The starting design is a helical minibinder of 93 residues, set against a stress-response A/B barrel domain-containing protein from Hemiselmis.

Starting design: DLSDPAVIARAYEIVRSFASSEELDRLRSLMQELLGRLNAAGRDARAQARARRRLIRRHPGFLRSIVRRFAEASGETWSLEAFVEVMSQVYMG

Target: MPVKHIVLFKFKADAGDDKISAVKDGLLALKPSLPGILDMSFGATFMHDRAQGYTHALVVDLKDKDALTEYAGNADHVAVITNHIKPNLDAPPLAMDYEF

The binder's first helix lies along target T69 to T82, its second reaches target L68, Y54 and P92, and its tail ends beside target H5, Y71 and H77. All structures and binding outcomes here come from computation, not measurement. Each mutant is compared with the parent, the best design so far, and mutated positions always belong to the binder.

What follows from I to V at position 8, Y to W at position 12 and R to H at position 43? I8 touches target V78, Y12 covers target T69 and G73, and R43 forms a salt bridge with target D90.

Prediction: The effect is negative. V8 and W12 keep the same partners, while H43 trades the salt bridge for a backbone hydrogen bond. That trade may matter, but no mutation is isolated.

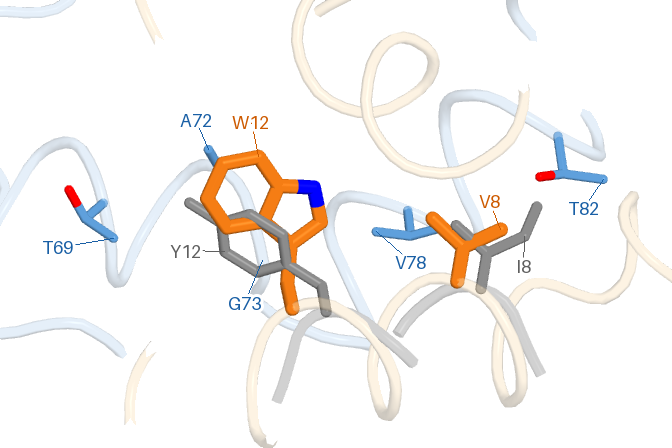
Y to W at position 12 and I to V at position 8 near target T69, G73 and V78, with old side chains gray, new ones orange and target residues blue. Throughout, dashed lines are the polar contacts of just the one model drawn; the description keeps to bonds found in a majority of the models.

How does the design fare with Y to F at position 12, R to K at position 16 and R to Q at position 28? Y12 meets target T69 and G73, R16 target T69, and R28 target L68.

Prediction: The set is predicted to boost binding and becomes the parent. F12 keeps its contacts, Q28 only grazes the target, and K16 adds a salt bridge to target E70, a plausible but unisolated source of the gain.

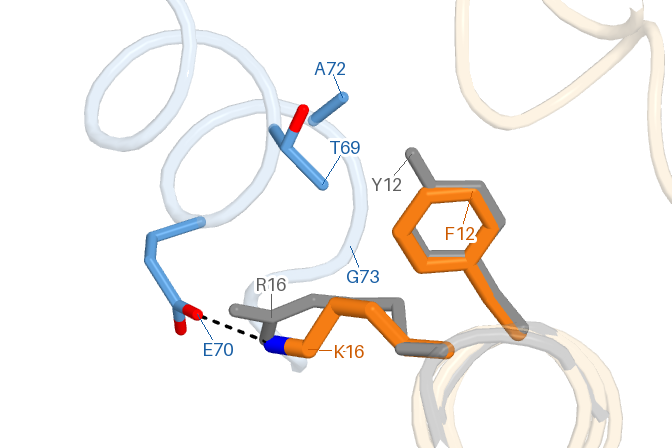
Y to F at position 12 and R to K at position 16, beside target T69, E70 and G73.

What about G to F at position 93? This final residue hydrogen-bonds through its backbone to target H5 and Y71.

Prediction: Predicted binding is greatly diminished. F93 keeps those bonds and reaches target F9, I81, I85 and L89, but binder A9, K16 and N39 lose contacts. Accommodating the ring may shift the binder.

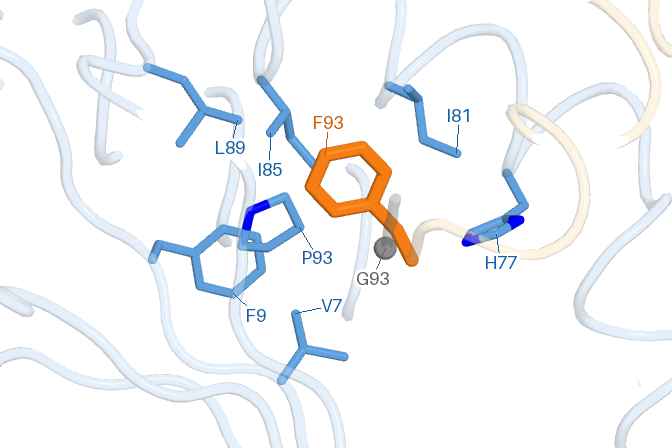
G to F at position 93, among target F9, I81, I85 and L89.

What comes of L to F at position 35, L to R at position 38 and N to V at position 39? Both leucines skim target P92, while N39 hydrogen-bonds to its backbone and to target Y54.

Prediction: The predicted effect is negative. All three new residues contact target P92, but valine's side chain cannot hydrogen-bond, and the added packing may not repay that loss.

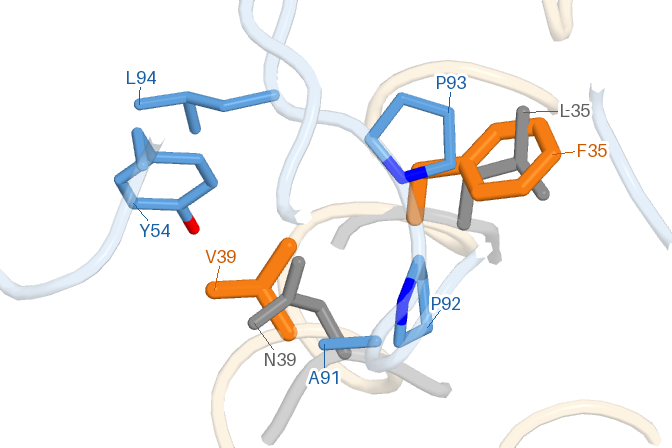
N to V at position 39 and L to F at position 35, near target Y54, P92 and P93.

How do A to W at position 9, L to K at position 38 and Y to L at position 91 perform? A9 touches target A75 and V78, L38 brushes target P92, and Y91 rests against target A72.

Prediction: They are predicted to diminish binding sharply. The binder cannot be placed reliably, so contacts offer no explanation.

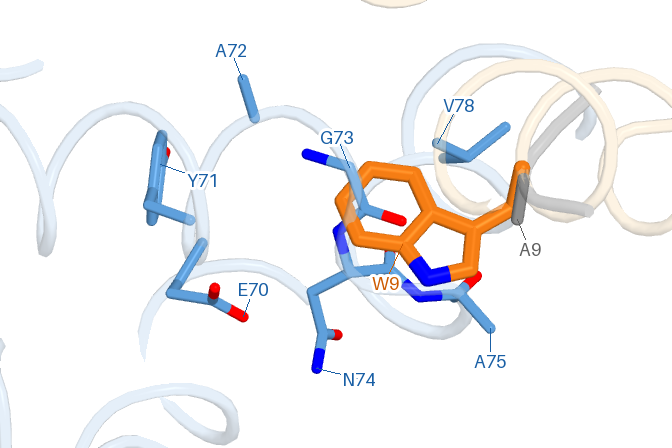
A to W at position 9, laid onto the parent's pose near target G73, A75 and V78.

What happens with F to V at position 12, L to R at position 38 and Y to F at position 91? The old residues meet target T69 and G73, P92, and A72, respectively.

Prediction: The effect is strongly negative. R38 and F91 reach the same partners, but V12 loses target T69, and binder Q89 loses its hydrogen bond to target K86. Valine may be too short, though the other mutations could contribute.

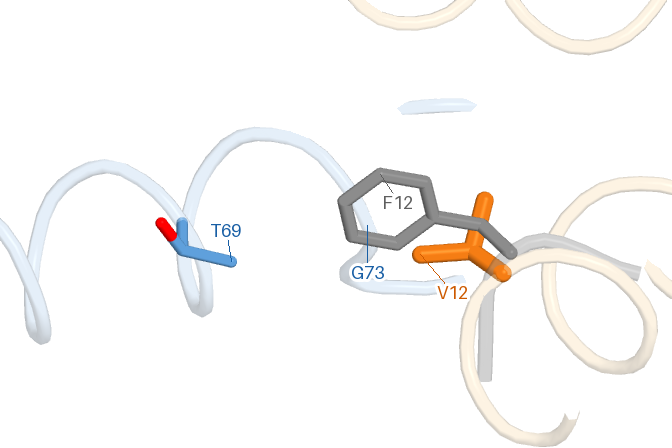
F to V at position 12, beside target T69 and G73.

And Y to K at position 91, alone? The tyrosine lies against target A72.

Prediction: Expected binding drops steeply, and no dependable placement emerges. A flexible, charged chain may be a poor substitute for a ring beside this small nonpolar residue.

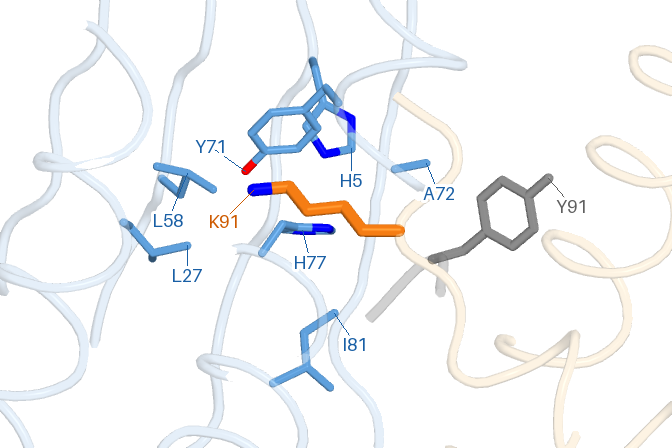
Y to K at position 91, laid onto the parent's pose near target Y71, A72 and H77.

Where do A to G at position 9 and E to M at position 13 lead? A9 contacts target A75 and V78, while E13 sits near the like charge of target E70.

Prediction: The pair is predicted to diminish binding. M13 removes the repulsion and touches target G73, but G9 hardly reaches the target. Glycine's poorer packing and helix-forming tendency may outweigh the relief.

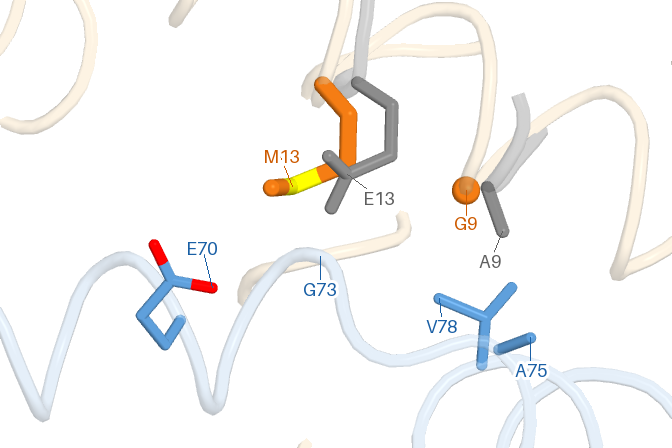
A to G at position 9 and E to M at position 13, near target E70, G73, A75 and V78.

What does A to V at position 9 do? The alanine faces target A75 and V78.

Prediction: The effect is positive, and this mutant becomes the parent. V9 keeps both partners, probably filling the nonpolar space between them more fully. Binder Q32 also gains a hydrogen bond to target D97.

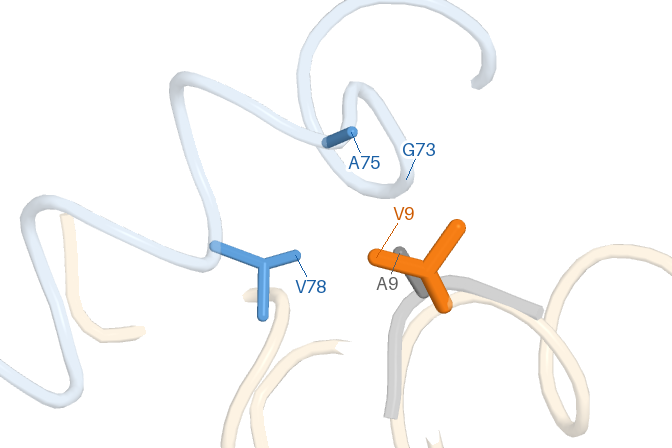
A to V at position 9, beside target A75 and V78.

What of V to I at position 9 with G to I at position 93? V9 meets target A75 and V78, and the G93 backbone bonds to target H5, Y71 and H77.

Prediction: The predicted effect is severely negative, leaving the binder's position uncertain. Bulk at position 93 is suspect, given the phenylalanine result, but I9 is not cleared.

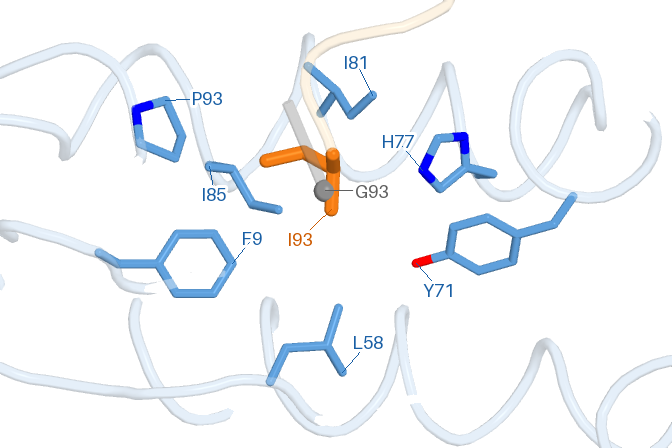
G to I at position 93, among target F9, Y71, H77 and I81.

How about V to R at position 9 and M to Q at position 92? V9 touches target A75 and V78, and M92 lies against target I81, K86 and P93.

Prediction: A large loss of binding is predicted. R9 gives up target V78, and Q92 target K86. Both put polar groups on largely nonpolar surfaces, so either could be responsible.

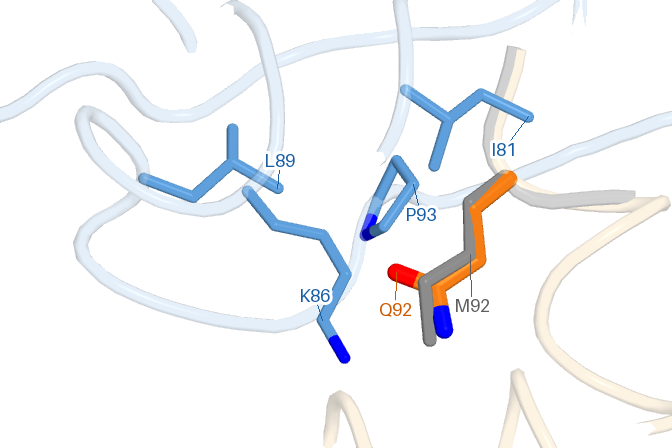
M to Q at position 92, near target I81, K86 and P93.

What results from F to M at position 12? The ring spans target T69 and G73.

Prediction: This is predicted to diminish binding. M12 retains only G73, suggesting that a flexible chain covers this stretch less well than a flat ring.

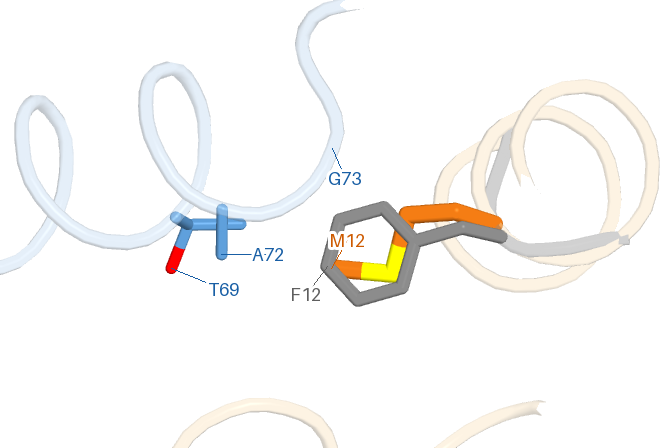
F to M at position 12, near target T69, A72 and G73.

Does V to A at position 90 matter? The valine contacts target A72.

Prediction: The effect is about neutral, and the parent stays. Alanine still reaches A72, so valine's extra methyl groups seem dispensable.

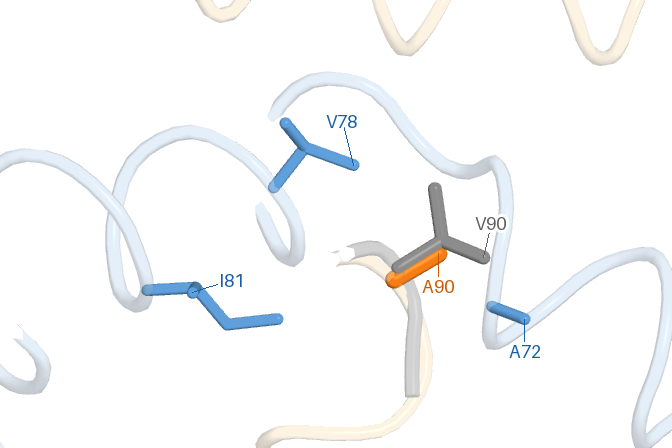
V to A at position 90, near target A72, V78 and I81.

What follows from N to S at position 39? The asparagine hydrogen-bonds to target Y54 and the backbone of target P92.

Prediction: Serine is predicted to boost binding and is carried forward. It keeps both bonds, while binder F12 gains target A72 and binder Q32 gains target A95. The shorter side chain may let the binder settle closer.

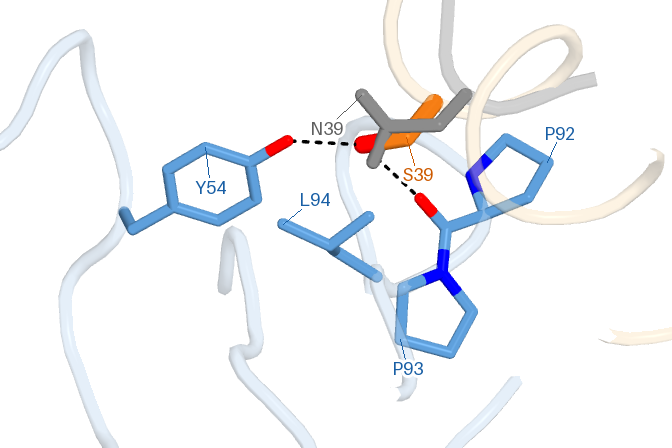
N to S at position 39, beside target Y54 and P92.

What about Q to R at position 28 and R to M at position 43? Q28 grazes target L68 and D97, and R43 pairs with the charge of target D90.

Prediction: The predicted effect is positive, and both are kept. The restored R28 contacts target L68 and forms a salt bridge with target D97, despite the like charge of target K65 nearby. M43 replaces its salt bridge with packing against target D90 and A91. Either change may supply the gain.

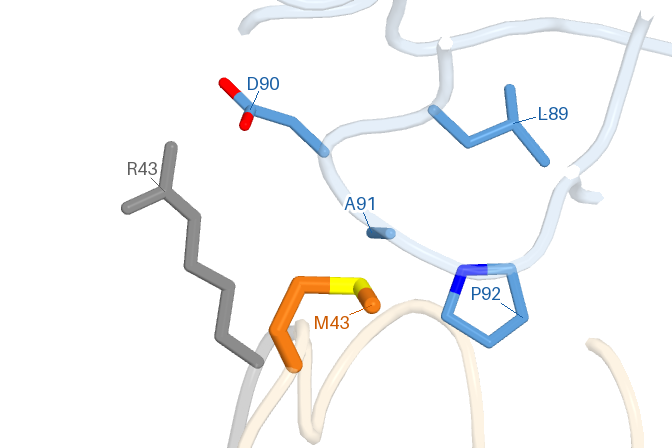
R to M at position 43, near target D90, A91 and P92.

What does L to A at position 24 bring? The leucine makes only glancing contact with target T69.

Prediction: Modelled binding is diminished. A24 has no lasting target contact, and binder R28 loses its salt bridge to target D97. Leucine may help position that nearby arginine.

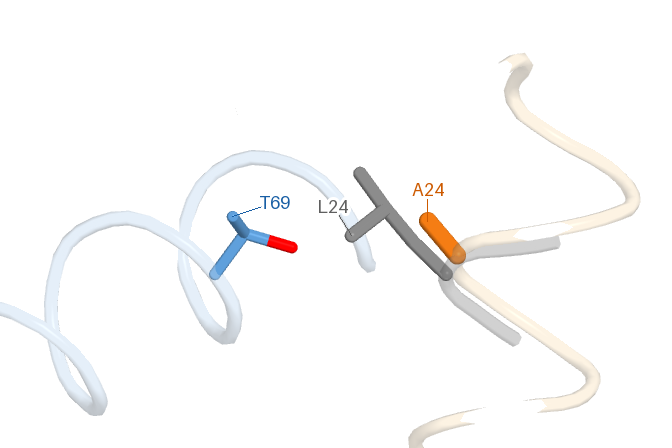
L to A at position 24, near target T69.

The best design carries V9, F12, K16, S39 and M43, with R28 back as it began. It is predicted to bind far better than the start, with a confidently modelled interface.

Final design: DLSDPAVIVRAFEIVKSFASSEELDRLRSLMQELLGRLSAAGMDARAQARARRRLIRRHPGFLRSIVRRFAEASGETWSLEAFVEVMSQVYMG

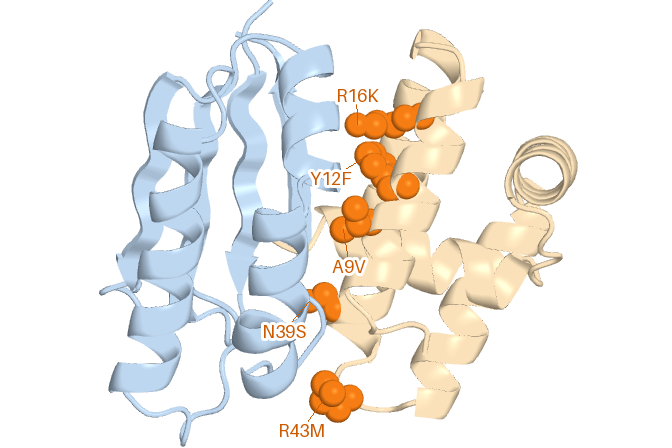
The whole final complex, with the target pale blue, the binder pale orange and side chains that differ from the start as orange spheres.

Against this target, the predictions favor a compact nonpolar valine at binder position 9 for target A75 and V78, and phenylalanine at 12 across target T69 to G73. They favor a small hydrogen-bonding residue at 39 for target Y54 and P92, and leucine retained at 24. With less certainty, since these came in combinations, they favor positive charges at 16 and 28 for target E70 and D97, and methionine at 43. In the tail, position 90 tolerates alanine, while the favored ending is tyrosine at 91, probably methionine at 92, and glycine at 93, bonding through its backbone to target H5, Y71 and H77. The clearest things to avoid are bulk at 93, lysine at 91 and loss of the ring at 12.